# Fitting a nanobody to an arginine-rich face of ribonuclease P protein

How does a binder grip a surface crowded with positive charge? This site on the ribonuclease P protein component, from the Bacteroidota/Chlorobiota group, mixes long, flexible arginines with a few hydrophobic side chains. Any group that pairs with an arginine must compete with water for it.

Target sequence: MAALQEQALSGGGPRGTNRLPRAFRLRRQRLIRPLFDRSRTDVGTIAKGCVRLLYRIVPRCEVGVNVPVQVGFSAGRQARRAVVRNRIRRLLRETYRLHQHPLVALFRNRSDTLTLMILYRADPAAARECIRRDLPRALQRLTEQLKNTLLEG

Starting nanobody (VHH): QVQLQESGGGLVQAGGSLRLSCTASGRTDDIETMGWFRQAPGKEREFVATVELDNGGTDYADSVKGRFTISRDNAKNTVYLQMNSLKPEDTAVYYCAASDLNVNDLEELFDYWGQGTQVTVSS

Computed backbone of the complex, before any changes:
Amino acid sequence: MAALQEQALSGGGPRGTNRLPRAFRLRRQRLIRPLFDRSRTDVGTIAKGCVRLLYRIVPRCEVGVNVPVQVGFSAGRQARRAVVRNRIRRLLRETYRLHQHPLVALFRNRSDTLTLMILYRADPAAARECIRRDLPRALQRLTEQLKNTLLEG
Amino acid sequence: QVQLQESGGGLVQAGGSLRLSCTASGRTDDIETMGWFRQAPGKEREFVATVELDNGGTDYADSVKGRFTISRDNAKNTVYLQMNSLKPEDTAVYYCAASDLNVNDLEELFDYWGQGTQVTVSS
Repeated sequence: MAALQEQALSGGGPRGTNRLPRAFRLRRQRLIRPLFDRSRTDVGTIAKGCVRLLYRIVPRCEVGVNVPVQVGFSAGRQARRAVVRNRIRRLLRETYRLHQHPLVALFRNRSDTLTLMILYRADPAAARECIRRDLPRALQRLTEQLKNTLLEG
Repeated sequence: QVQLQESGGGLVQAGGSLRLSCTASGRTDDIETMGWFRQAPGKEREFVATVELDNGGTDYADSVKGRFTISRDNAKNTVYLQMNSLKPEDTAVYYCAASDLNVNDLEELFDYWGQGTQVTVSS
């Protein structure tokens, strides 16, 4: 009971386990560029409404940090102004942070890391409602697909 | 917030040279890559060159390799594009761009953009 209460308090608090520390951010070209290479067979894709996920499973020694998931966010190609692009990336990040836990749990005790890029692919004006609807569904779909993949491996 | 300011555009004869500058201001601590894209009339914006700010690594579009050189001055938060042997096909608005990721030709990962500077190459 006490451990569950501590988890609930940490998860609900302002700076609890929902933070996205620097080590969890996908930032390096050698990890990012493969995700956009359509000729690769080790990159998966999920599209749900206004979001697209690009993902690849990478040994932790190649990632260089011991984390279960590294995630990046892109406002896509439609928004041109930095203010709008930053708002979209914040919406993606905040929504991911709140819904990350089932996905992170799959990789917590493994020797590999999920590298994940989350792209917004719709009208910038629709971003708030669309991201809140579609990103949680995309993450759920990804979690289900990865459970199947990891059972086969 | 990051702001990018380009300078150095203009009109030049074919075979000539121009040097573009782009200075970053604001919250620049997290910027990892700066570079240049260009857009000719009626065409999509295309990658020209990038430089990674921490290690100096560069990348170029095939169409400009050997003619253009990107460089950086981290003390001034400035990147330069030296454009030599200019051709009429190089006529475009040139945009400075920056990313907090170490990326190269992936336009959708550049979140900070300048207003653009016109380069016109006459034949």

All structures and outcomes here come from computational prediction, and none is measured. Residues are numbered sequentially along each chain, without an antibody numbering scheme. Each trial mutates the best design so far, called the parent, and is compared with it.

## CDR3 and the hydrophobic patch

The first trial is L101F, in the binder's CDR3 loop, where the leucine rests against target R27 and I32. Predicted binding after L101F is stronger, and the variant becomes the parent. F101 keeps target I32 and trades R27 for L26, G72 and M117, while binder D29 gains a salt bridge to target R19. The larger ring probably fills this nonpolar patch more completely.

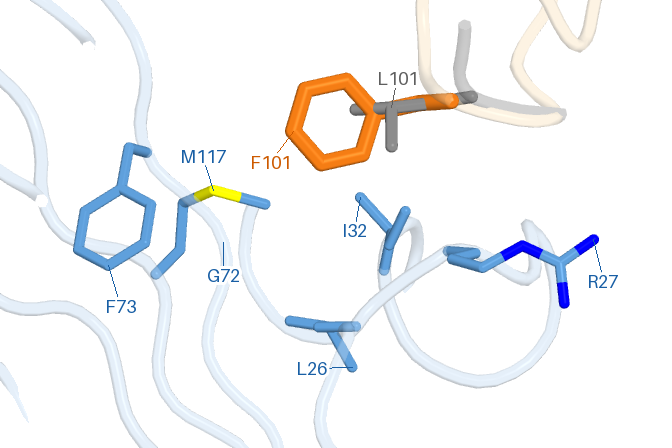
L101F, with the old side chain gray, the new one orange, and target residues including L26, I32, G72 and M117 blue. In every panel, a dashed line is a polar contact in that particular model; a bond that most other predictions lack is treated as absent in the text.

## The acidic residues of CDR3

D100L/D111E changes two CDR3 aspartates. Both form salt bridges with target R89, and D111 also pairs with target R85 and lies against both arginines. This variant is predicted to bind far less tightly than the parent. It has no reliable placement on the target, so its contacts cannot be read. Lost charge at 100 or added length at 111 could be responsible.

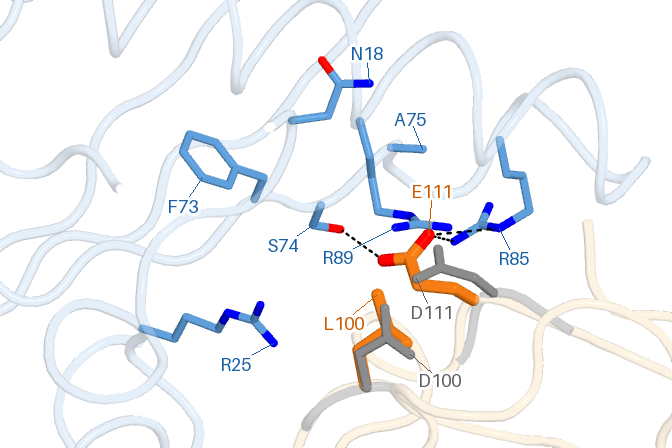
D100L/D111E near target R25, R85 and R89.

D111E alone lengthens the side chain that pairs with target R85 and R89. With this mutation, the modelled complex weakens sharply, and its geometry is again uncertain. Since the charge is unchanged, the position seems to need the shorter reach of aspartate. This change could by itself account for the previous result.

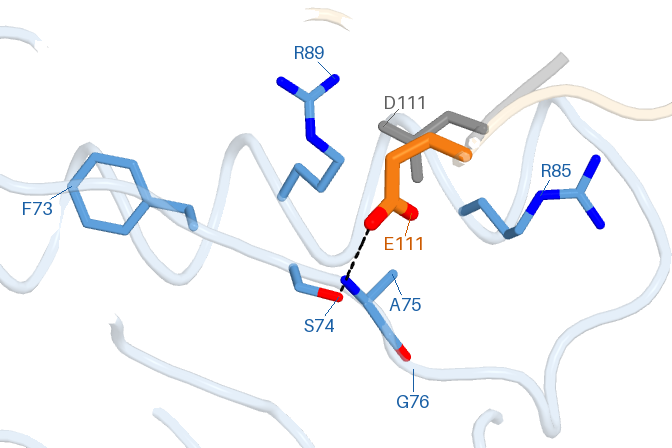
D111E beside target R85 and R89.

D30N/E108N neutralizes two binder acids. D30 in CDR1 pairs with target R19, while E108 in CDR3 pairs with target R77 and R121 and has a backbone hydrogen bond with R85. Computed binding after the pair is much weaker, and no dependable pose emerges. Asparagine cannot form salt bridges, a plausible cause, but the two positions' shares are unknown.

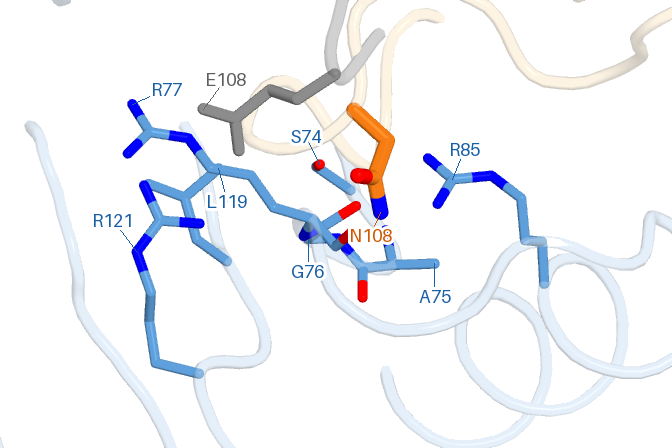
E108N laid onto the parent's pose, near target R77, R85 and R121.

## Across CDR1 and CDR3

T33A/F101L trims a CDR1 threonine that has no steady target contact and removes the ring lying on target L26, I32, G72 and M117. The variant is expected to bind far less tightly than the parent and cannot be placed with confidence. Undoing the earlier gain probably contributes. The starting design has a defined pose with L101, however, so T33A may also matter, perhaps through loop shape.

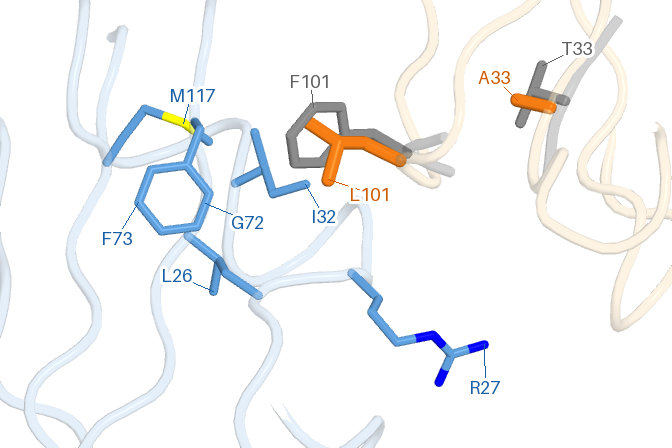
T33A/F101L, with target L26, I32, G72 and M117.

In R27K/F110L, binder R27 in CDR1 sits near the like charge of target R19, and binder F110 in CDR3 only grazes target R85. Owing to these mutations, the predicted complex weakens greatly, leaving no trustworthy pose. The parent's sparse contacts at these positions do not explain the loss.

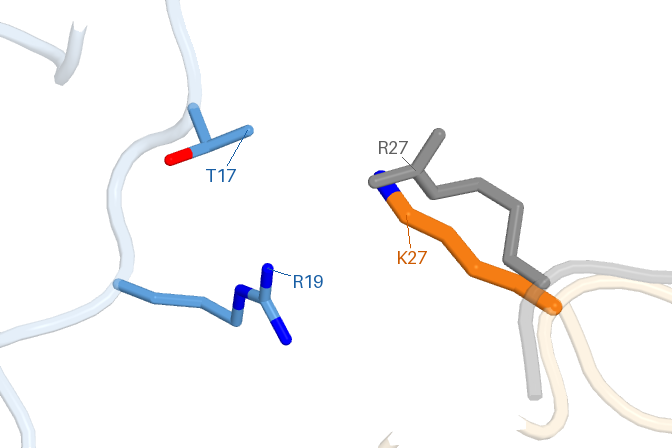
Binder R27K near target T17 and R19.

D100E/D111E lengthens both binder acids that serve target R89, including the one shared with target R85. Predicted binding after this change is weaker, with the placement unresolved. The result agrees with D111E alone: keeping the charge does not appear to be enough at 111.

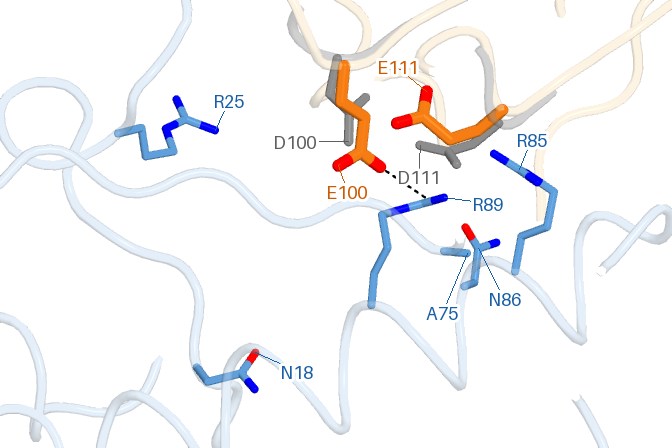
D100E/D111E near target R85, N86 and R89.

F110P puts proline in place of the CDR3 ring that brushes target R85. The variant is computed to bind far less tightly than the parent and finds no convincing pose. Proline restricts the backbone and removes its amide hydrogen. Together with R27K/F110L, this suggests that F110 helps shape the loop, so a residue with little target contact is not necessarily free to change.

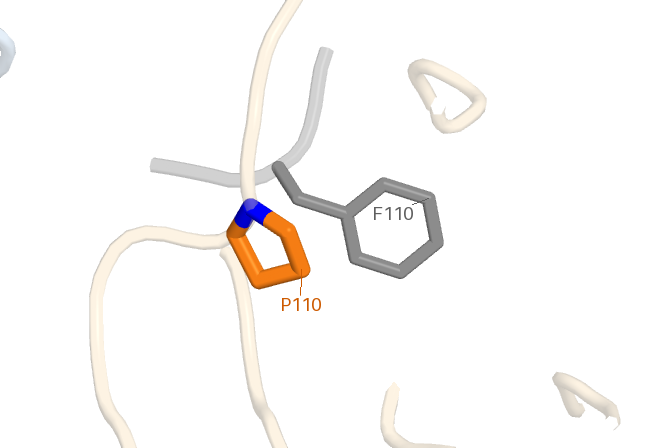
F110P, with no target residue close enough to be drawn.

## The target's stretch from R27 to F36

D29E/N102E alters both loops. Binder D29 pairs with target R19, while N102 lies against target R28 and makes backbone-to-backbone hydrogen bonds with target R27 and Q29. Owing to the pair, the modelled complex strengthens, and both mutations are carried forward.

E102 keeps the backbone bonds and adds salt bridges to target R27 and R28. Binder E29 has no lasting contact, and binder Y112 loses its packing against target N86. A new charge on an already anchored backbone is the likeliest benefit, although neither mutation is tested alone.

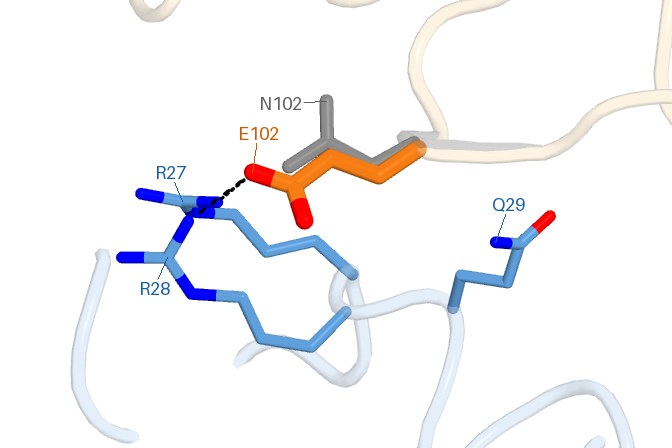
N102E beside target R27, R28 and Q29.

D30V/V103L removes the CDR1 acid paired with target R19 and enlarges the CDR3 valine touching target I32. Binding after these mutations is predicted to be much weaker. The nanobody adopts a different pose, in which neither new residue holds a steady contact. A lost salt bridge, crowding at 103, or both might displace it.

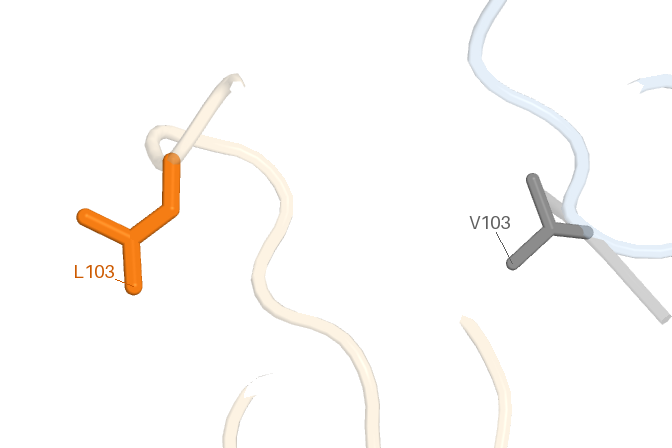
V103L, with the parent laid onto the new pose and no target residue near enough to be drawn.

D105N/L106I changes neighbours in CDR3. D105 forms a salt bridge with target R33, and L106 lies against target R33 and F36. This variant is predicted to bind more tightly than the parent and replaces it. N105 hydrogen-bonds to target R33, and I106 stays on target F36. These contacts do not explain the gain, but they suggest that an arginine can be served adequately by a neutral partner.

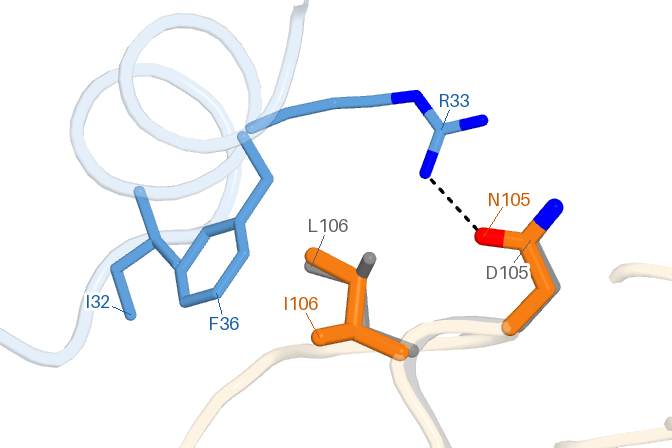
D105N/L106I beside target I32, R33 and F36.

E32D/N104R shortens the CDR1 glutamate that lies along target R27 and pairs with it, and replaces the CDR3 asparagine bonded to target R33. With both mutations, the computed complex stays about as strong as before, and the parent is kept. Binder D32 retains the salt bridge, while R104 rests on target Q29. Both positions appear tolerant, though opposing effects could cancel.

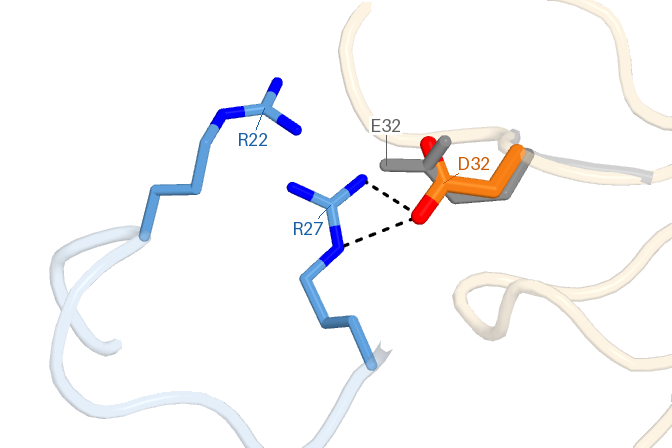
Binder E32D near target R22 and R27.

## The target's strands and surrounding arginines

D30E/L109Y extends the CDR1 acid facing target R19 and replaces the CDR3 leucine seated on target F36 and M117. Predicted binding after the pair is much weaker, with no reliable arrangement of the complex. Tyrosine may be too large or polar for the leucine's seat, though altered reach at 30 could also contribute.

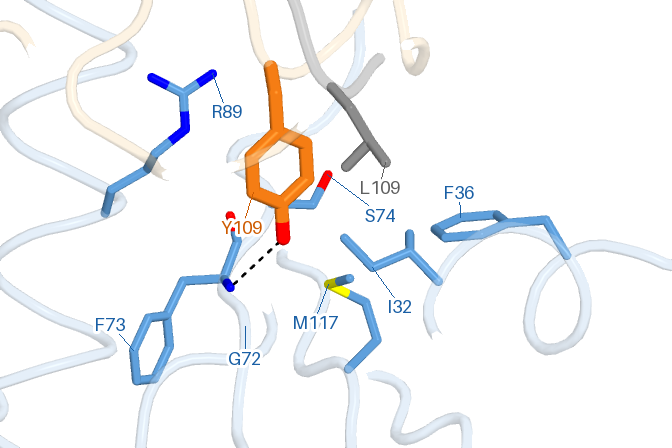
L109Y among target I32, F36, S74 and M117.

I31T/D100E changes a CDR1 isoleucine without a steady contact and the CDR3 aspartate paired with target R89. The variant is expected to bind about as tightly as the parent and is not adopted. T31 still has no steady partner, E100 reaches target R19 as well as R89, and binder Y112 regains target N86. Extra contacts in a model need not mean a better design.

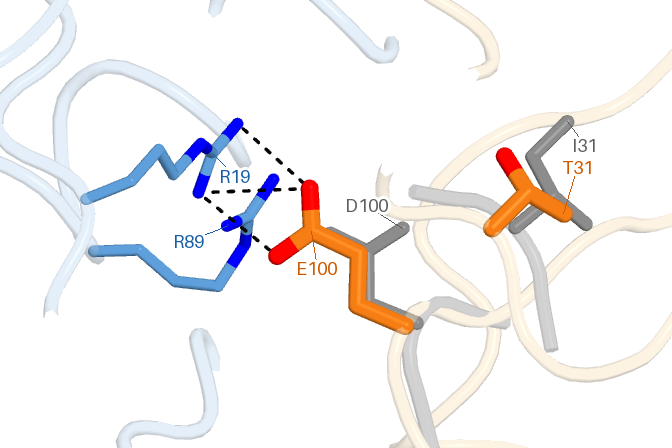
I31T/D100E with target R19 and R89.

E108K reverses a charge in CDR3. In the parent, E108 pairs with target R121, lies against G76 and R77, and has hydrogen bonds with S74 and R85. Owing to E108K, the predicted complex weakens severely and has no dependable pose. Lysine is probably repelled by the surrounding arginines, which fits the earlier loss with D30N/E108N.

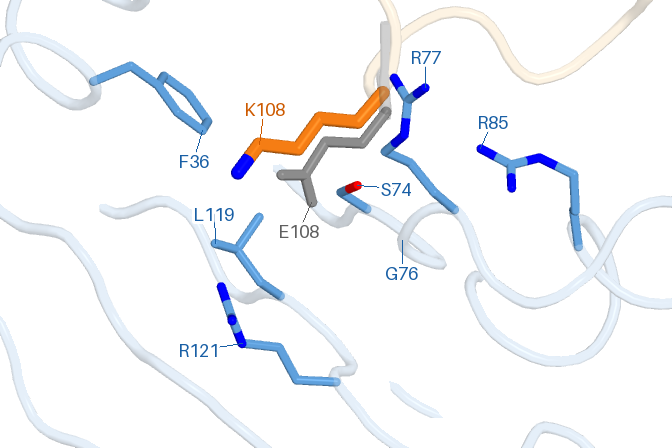
E108K among target S74, R77, R85 and R121.

E102S/F110E removes the CDR3 acid paired with target R27 and R28 and introduces one where F110 skims target R85. Modelled binding after this exchange is much weaker, and the placement is uncertain. Net charge is unchanged, so the location of the acid may matter, as may the loss of the ring at 110.

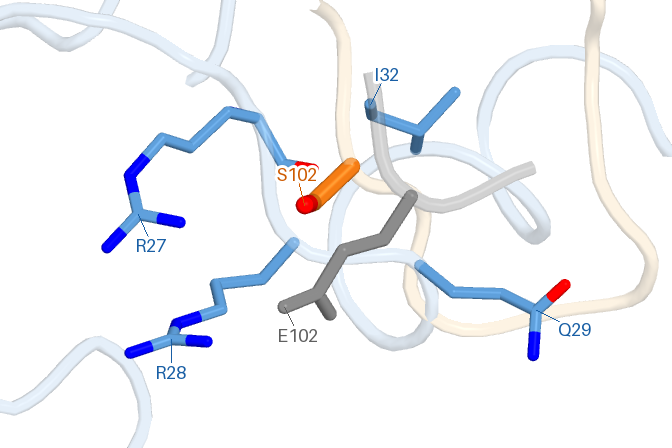
E102S laid onto the parent's pose, beside target R27, R28 and Q29.

D100E alone lengthens the binder acid paired with target R89. The variant is computed to bind about as tightly as the parent, which stays. E100 keeps that salt bridge, suggesting that this position has room for the extra methylene that 111 does not tolerate.

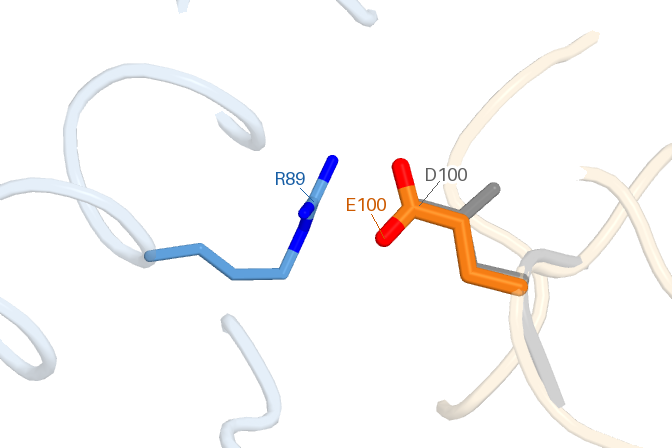
D100E beside target R89.

## The CDR2 edge

E52R reverses the charge of a CDR2 residue that only just reaches target Q29. With E52R, the predicted complex holds about as well as before, and the mutation is not kept. R52 makes the same marginal contact, while binder D30 gains a salt bridge to target R22. Position 52 is probably too peripheral for its charge to matter much.

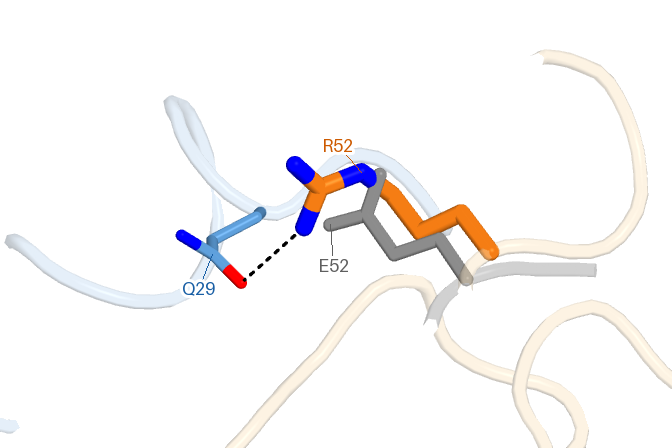
E52R near target Q29.

## The whole interface

The best design is D29E/L101F/N102E/D105N/L106I. It is predicted to bind far more strongly than the starting nanobody, with moderate confidence in the modelled interface.

Final sequence: QVQLQESGGGLVQAGGSLRLSCTASGRTEDIETMGWFRQAPGKEREFVATVELDNGGTDYADSVKGRFTISRDNAKNTVYLQMNSLKPEDTAVYYCAASDFEVNNIEELFDYWGQGTQVTVSS

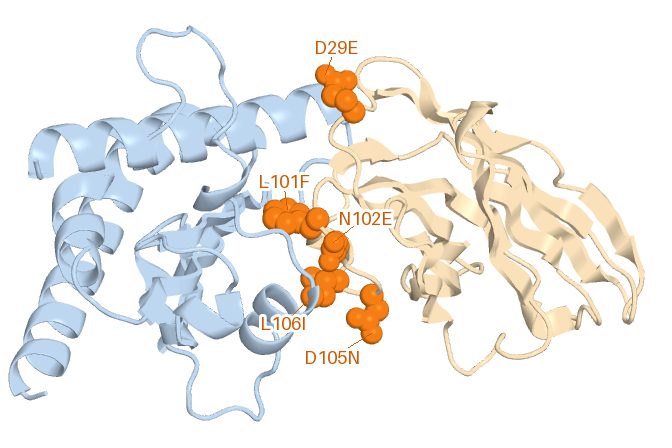
The final complex, with the target pale blue, the binder pale orange, and side chains that differ from the start as orange spheres.

The predictions favor a CDR3 that covers the target's hydrophobic patch and places acids precisely around it. Binder F101 supplies an aromatic ring for target L26, I32 and M117, while aliphatic V103, I106 and L109 cover target I32, F36 and M117. The favored acids are glutamate at 102 for target R27 and R28, glutamate at 108 for target R121, and specifically aspartate at 111 for target R85 and R89. Either acid serves at 100, and neutral asparagine suits 105 alongside I106.

The predictions argue against a positive charge at binder position 108, a longer acid at 111, and replacement of F110. Changes to binder R27, D30, T33, V103 and L109 also warrant caution, although each fares poorly only in a paired trial and is never tested alone.